Biochemist: A cysteine sits on a helix in this site, among hydrophobic side chains bordered by charges. The target is an N-acetylglutamate synthase-like GNAT family acetyltransferase from Kaistia, possibly a single domain of it.

Target: MEIEFSDFDHYARTVAAYYGLSGIAIRNATKADFPRLAEMQVGALCATGRDIYGAGKIKRYVERHLRQTLHLCSLPTFFVATKGNEVIGSGGWSRIPTAQGRELPCAVCFYVDPRFARRGVGRSLLAITETSARKSRVGILSAFAPLHGADLFRSSGYSASDILPLDLGDDYSMDLLVMRKRLTA

Starting minibinder: MRTLDDKFKEAGVEDEEKAHLYKVIANQAKIIADEDKKEGEDASKFEKYADYYAKKAEKYKKKAQ

In silico complex, binder last:
Amino acid sequence: MEIEFSDFDHYARTVAAYYGLSGIAIRNATKADFPRLAEMQVGALCATGRDIYGAGKIKRYVERHLRQTLHLCSLPTFFVATKGNEVIGSGGWSRIPTAQGRELPCAVCFYVDPRFARRGVGRSLLAITETSARKSRVGILSAFAPLHGADLFRSSGYSASDILPLDLGDDYSMDLLVMRKRLTA
Amino acid sequence: MRTLDDKFKEAGVEDEEKAHLYKVIANQAKIIADEDKKEGEDASKFEKYADYYAKKAEKYKKKAQ
Repeated sequence: MEIEFSDFDHYARTVAAYYGLSGIAIRNATKADFPRLAEMQVGALCATGRDIYGAGKIKRYVERHLRQTLHLCSLPTFFVATKGNEVIGSGGWSRIPTAQGRELPCAVCFYVDPRFARRGVGRSLLAITETSARKSRVGILSAFAPLHGADLFRSSGYSASDILPLDLGDDYSMDLLVMRKRLTA
Repeated sequence: MRTLDDKFKEAGVEDEEKAHLYKVIANQAKIIADEDKKEGEDASKFEKYADYYAKKAEKYKKKAQ
């Protein structure tokens, strides 16, 4: 079935319905979402990442990460999933500068409230993200996924190619899996 | 609705770490409030959020002592 969309909100509701996400809406993030978004992201990271990385790394990663999330709330390419007034997921894409001076389109800041894990929220956010990226003529979408967050991308057709150590200061580092997917029409 | 305190308890987050994490959130809310002021917008909502998270951070900082 071919689906044509003239309105992003309509498309987001259609994707959520297709994955069986009754009562869940997906829309662009705004600055007003930040408190609920920050609590959701910090909670999810603590619930799933502390056993892998330990508290010291998570603490430093959160500080860096929330600055990125605040910036993303000003972009039309970052989305939230909501149930009622609650933010239960986030994700989107942006162009990240590389050392070679080019910009790399990357999937960024994907988090799902653990209560809604494995119910299609992450997949729906990623599907909408990829559609948004395709509309901007992105051919390959990269992700720099912490190890605990890699399964969403792997199960969505991303292939791992490398490990990148992210410097967190004070002799802390966090390994990120470098993953890529070719986006087709 | 589960609060962030509930999520920290379930994850075993220590009081010193809770204090830090709430302070980080408070600082970001303050940035939003300051930008609203510069643009002539109503900053009161994000000032209240920043105060709320700062008080949470102080609560857990004291508990960690």

Structural biologist: That is the target's C46, which a three-helix binder covers with F8, A11 and V13. Every structure and binding outcome here is predicted, and none is measured.

Biochemist: The first candidate mutates the binder with E17K and Y53F. In helix 2, E17 pairs with the target's R50 and touches A55; in helix 3, Y53 hydrogen-bonds to target E39. Is association disrupted?

Structural biologist: Yes, severely, in the prediction. No reliable pose emerges. Lysine probably repels R50, though the missing tyrosine hydroxyl may also matter.

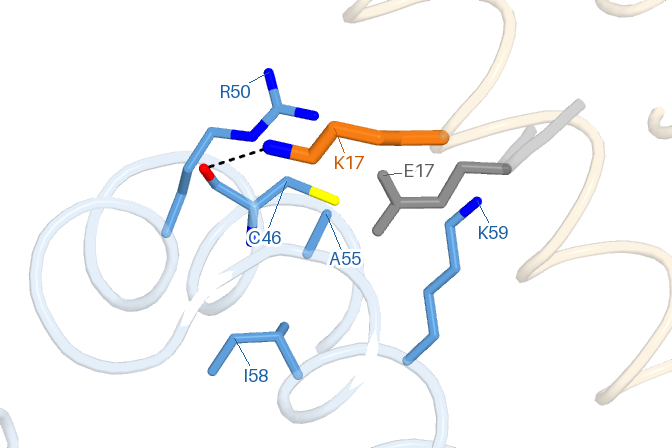
E17K near target R50, A55 and K59, with the old side chain gray, the new one orange and target residues blue. The close-ups each come from a single predicted structure, whose polar contacts are dashed; the text counts only contacts that most of the models share.

Biochemist: If E17R comes with V13T, replacing the loop valine against target C46 and R50, would binding suffer?

Structural biologist: Yes, predicted binding suffers greatly, leaving no convincing placement. Another positive charge facing R50 is suspect, but so is a polar threonine over C46.

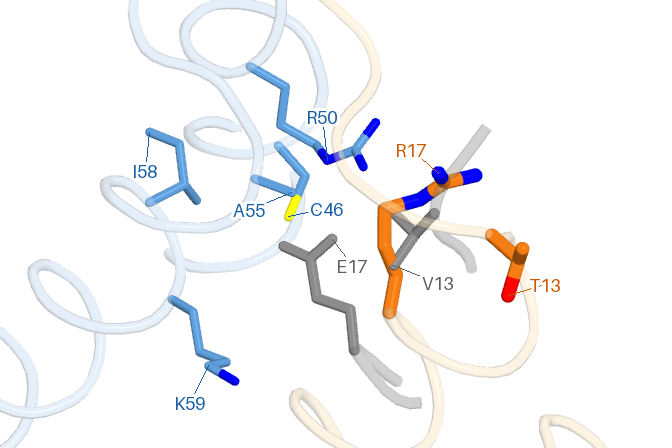
E17R and V13T overlaid on the earlier pose, near target C46 and R50.

Biochemist: Do L4K and F46D improve affinity? Binder L4, in helix 1, rests on target E39, and F46, in helix 3, on target P35.

Structural biologist: No, predicted affinity drops sharply, and the pose is uncertain. Both put charges where hydrophobic side chains were, plausibly spoiling the packing.

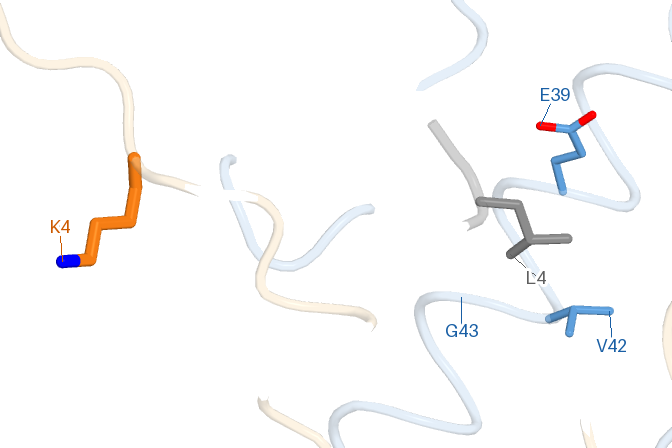
L4K overlaid on the earlier pose, near target E39, V42 and G43.

Biochemist: In helix 2, V24 meets target E63 and L66, while D36 pairs with target K31. Do V24M and D36R disrupt association?

Structural biologist: Yes, the modelled association is badly disrupted, with no dependable arrangement. Arginine may repel K31, or methionine may be too long.

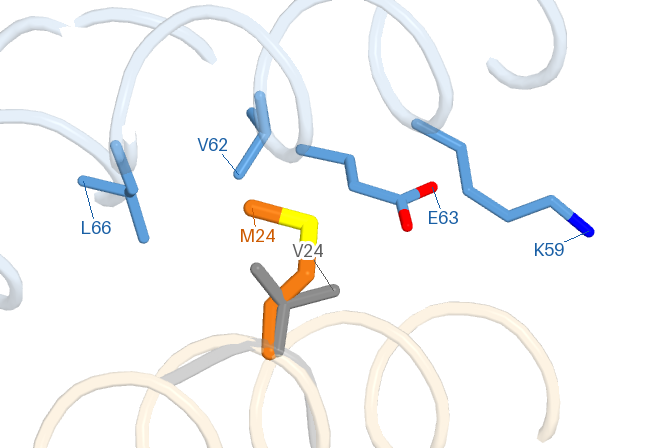
V24M overlaid on the earlier pose, near target V62, E63 and L66.

Biochemist: Would binding suffer with I25F alone? That helix 2 isoleucine lies against target A38.

Structural biologist: Yes, it is predicted to suffer heavily, and the binder finds no clear position. I infer that the space over A38 cannot take a rigid ring.

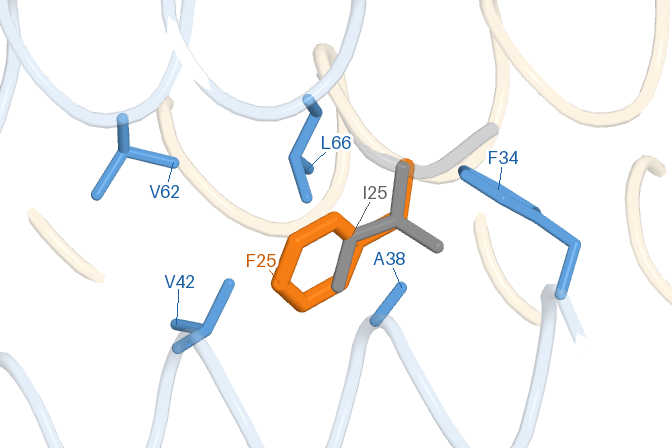
I25F overlaid on the earlier pose, near target F34, A38 and V42.

Biochemist: Do L4V, Q28I and Y53H raise affinity? L4 and Y53 contact target E39; Q28, in helix 2, contacts target F34, L66 and R67.

Structural biologist: No, computed affinity falls steeply. Without a trustworthy pose, I cannot assign a cause, although valine and isoleucine both branch near the backbone and may fit awkwardly.

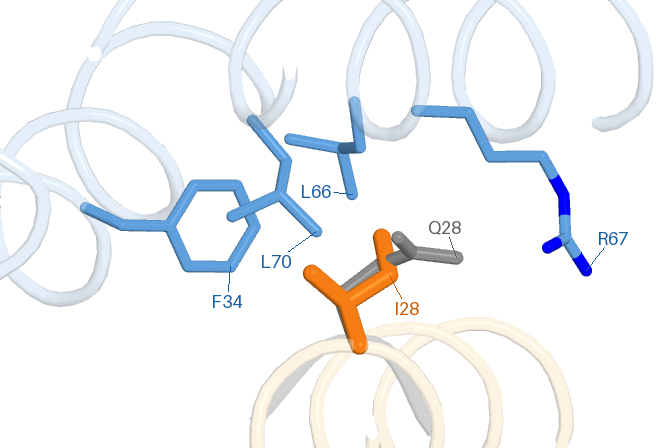
Q28I near target F34, L66, R67 and L70.

Biochemist: Do L4F, I31V and D36E disturb association? The original residues touch the target's E39, L70 and K31, respectively.

Structural biologist: Yes, the prediction is far worse, with no settled complex. The bulky F4 might crowd the surface, but nothing isolates it from the gentler mutations.

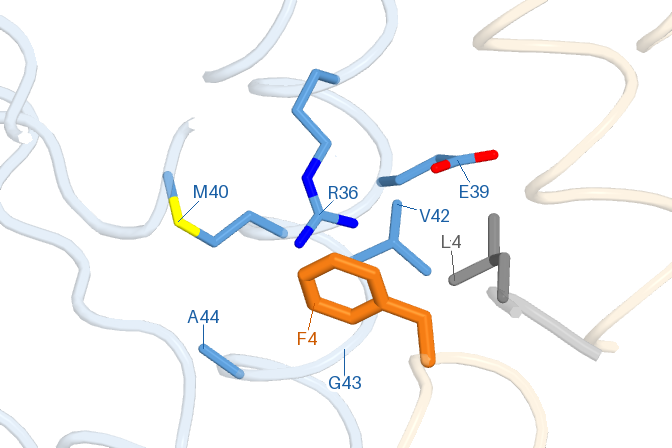
L4F near target E39, V42 and G43.

Biochemist: In helix 2, I32 sits against target K31, F34 and L70. Would I32L hurt binding?

Structural biologist: No, predicted binding improves greatly, and this becomes the parent sequence. Leucine keeps the same partners, so the contact list explains little; its more distant branch and greater helix preference may seat it better. Binder I25 gains target V42 and F46 shifts from target P35 to K31, while E17 leaves A55.

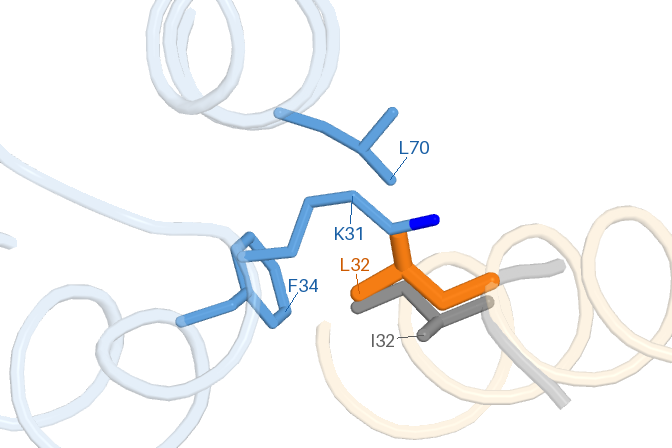
I32L near target K31, F34 and L70.

Biochemist: Do R2Y and Q28L improve affinity? The loop residue R2 lies against the like-charged target R115, and Q28 against target F34, L66 and R67.

Structural biologist: Yes, predicted affinity improves, and both join the parent sequence. Y2 rests on R115 without repulsion, while L28 adds target L70, which should suit that hydrophobic patch. Binder L21 and I25 lose target V42. The credit cannot be divided here.

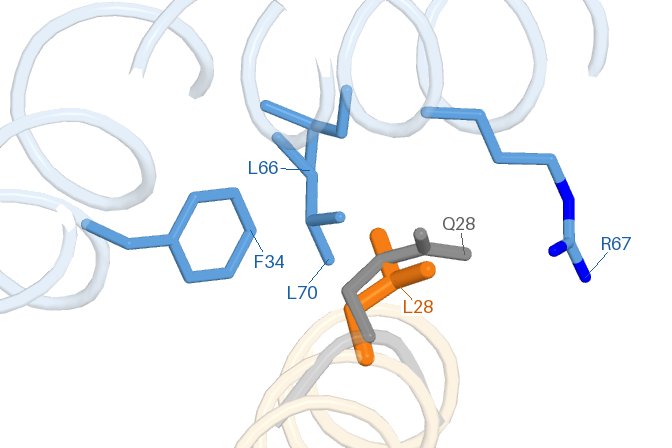
Q28L near target F34, L66, R67 and L70.

Biochemist: Do K7L, L21F and L32F disrupt association? K7, in helix 1, touches target G43 and pairs with D113; L21, in helix 2, touches target V62; L32 meets target K31, F34 and L70.

Structural biologist: Yes, modelled association weakens, so the parent sequence stays. F21 extends to target V42, C46 and K59, and F32 keeps its partners. L7 reaches target P114 but gives up D113, and binder E35 loses its pairing with K31. Those lost salt bridges, or the bulk of F32, may outweigh the added packing.

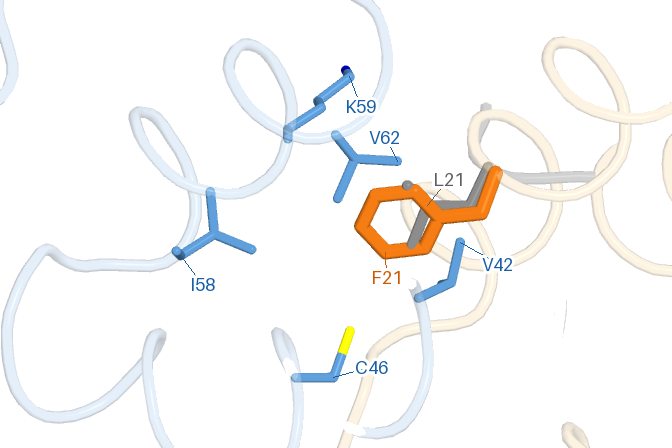
L21F near target V42, C46, K59 and V62.

Biochemist: Would binding suffer with V13L and D51N? V13 covers target C46 and R50, whereas D51, in helix 3, has no lasting target contact.

Structural biologist: Yes, binding is expected to weaken. L13 keeps the same neighbours and N51 stays off the target, so the contacts offer no explanation.

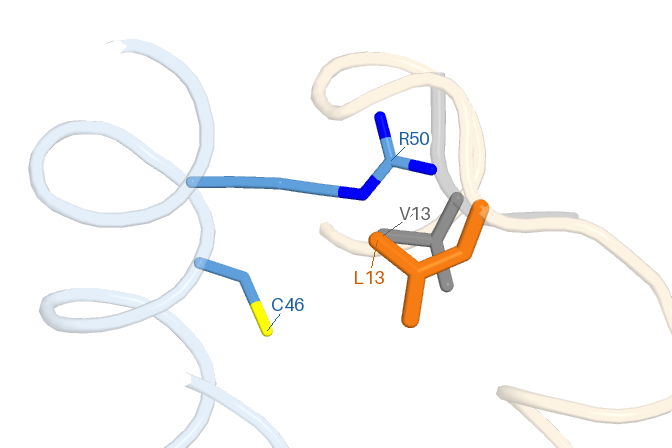
V13L near target C46 and R50.

Biochemist: Do L4M, I31P and F46I improve affinity? L4 now touches target E39 and V42, I31 grazes target R67, and F46 covers target K31, A32 and P35.

Structural biologist: No, predicted affinity drops a long way. M4 keeps its contacts, but P31 makes none and I46 only skims K31 and A32. Proline probably distorts helix 2, and losing the ring may add to the cost.

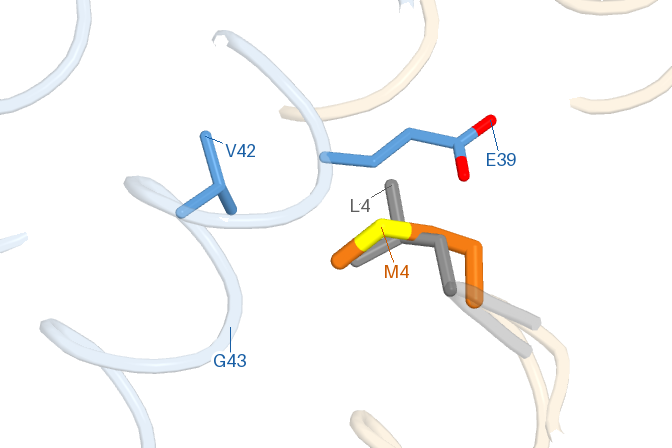
L4M near target E39, V42 and G43.

Biochemist: In helix 2, E17 pairs with target R50 and touches K59, A29 brushes target F34, and E35 pairs with target K31. Do E17P, A29G and E35L disrupt association?

Structural biologist: Yes, severely, according to the model. P17 retains only K59, while G29 and L35 lose touch with the target. Binder E16 picks up K59, but that seems little compensation for the broken salt bridges and for proline and glycine in a helix.

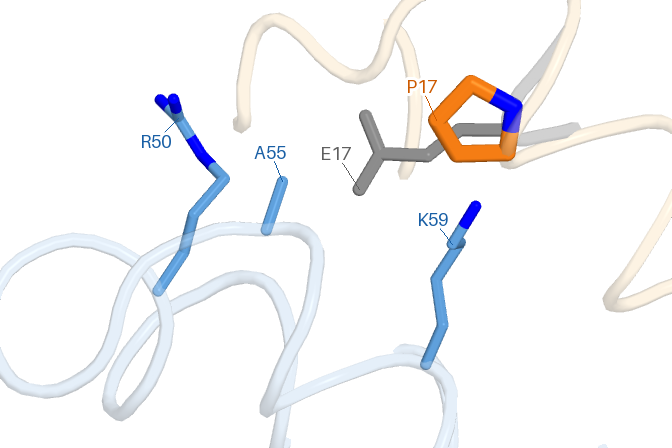
E17P near target R50, A55 and K59.

Biochemist: Would binding suffer from L21F with E41K and K63L? L21 touches target V62; the binder's E41, in a loop, and K63, in helix 3, make no steady target contact.

Structural biologist: No, predicted binding improves, and all three enter the parent sequence. F21 again spans target V42, C46, K59 and V62, and binder H20 hydrogen-bonds to the backbone of K59. The other mutations stay off the interface, so the ring filling this space is the likeliest cause, though unproven. That would point to K7L or L32F as the earlier liability.

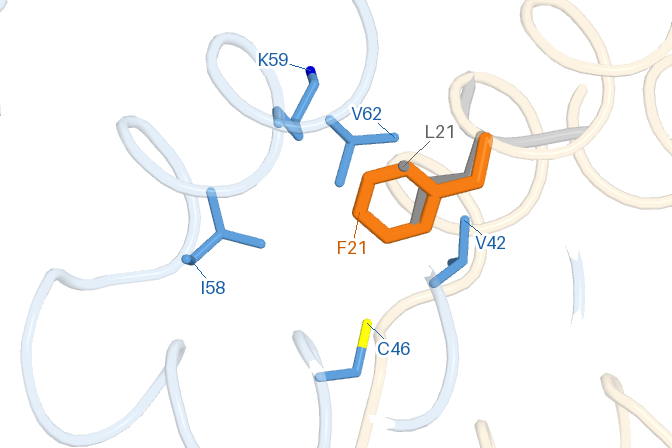
L21F near target V42, C46, K59 and V62.

Biochemist: Do Y2R and Y53N improve affinity? Y2 rests on target R115, while Y53 covers target P35 and hydrogen-bonds to E39.

Structural biologist: No, predicted affinity is about steady, and neither is kept. R2 again faces a like charge, N53 makes no lasting contact, and binder K7 loses D113. Binder Y49 takes over the hydrogen bond to E39, which may compensate. Neither replaced tyrosine looks essential in this setting.

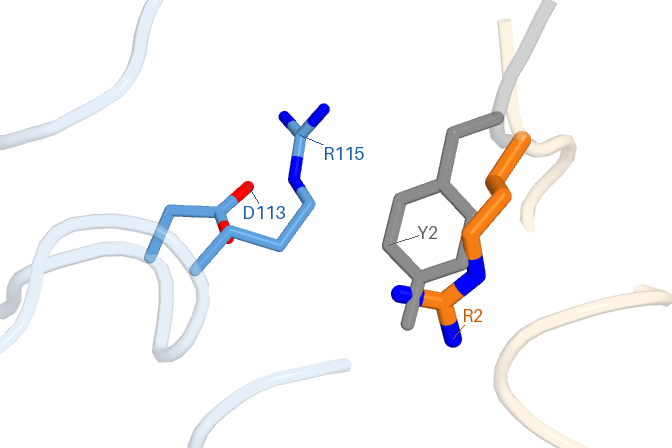
Y2R near target D113 and R115.

Biochemist: Does I31E disrupt association? That isoleucine only grazes target R67 and L70.

Structural biologist: No, modelled association is essentially unaffected, and the parent sequence stands. E31 forms a salt bridge with R67, but such a pair at the rim may gain little over contact with water.

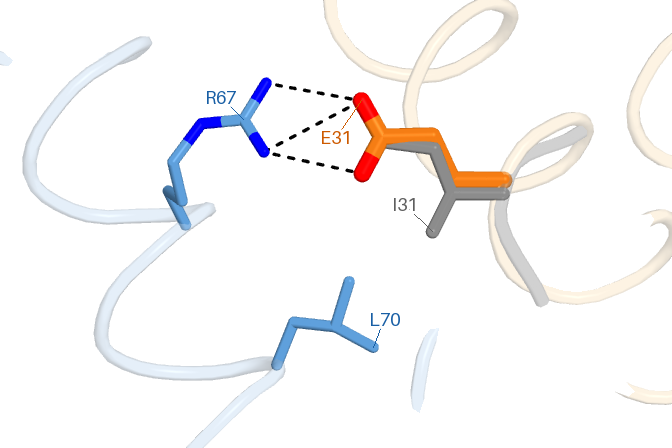
I31E near target R67 and L70.

Biochemist: Which design is best overall?

Structural biologist: The one carrying R2Y, L21F, Q28L, I32L, E41K and K63L. It is predicted to bind far better than the start, with a confidently modelled interface.

Final sequence: MYTLDDKFKEAGVEDEEKAHFYKVIANLAKILADEDKKEGKDASKFEKYADYYAKKAEKYKKLAQ

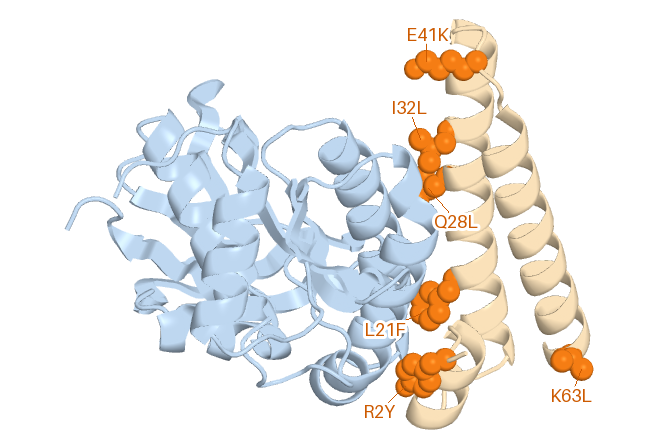
The final complex, with the target pale blue, the binder pale orange and side chains that differ from the start as orange spheres.

Biochemist: What does this target want from a binder?

Structural biologist: The predictions favor a closely fitted hydrophobic face on helix 2. The clearest preference is leucine at binder position 32, against target F34 and L70, with L28 supported less directly. Binder F21 and F8 cover target V42 and C46, flanked by L4 and V13, while the smaller V24 and I25 meet target E63 and A38. In helix 3, F46 and Y49 lie over the target's K31 to P35 stretch.

Around that core, the favored design has complementary charges: binder E17 with target R50, E16 with K59, E35 with K31, and K7 with D113. Binder positions 2, 31 and 53 appear more forgiving. The predictions argue against phenylalanine at 25 and, from combined mutations only, against positive charge at 17, loss of the ring at 46, and proline or glycine in helix 2.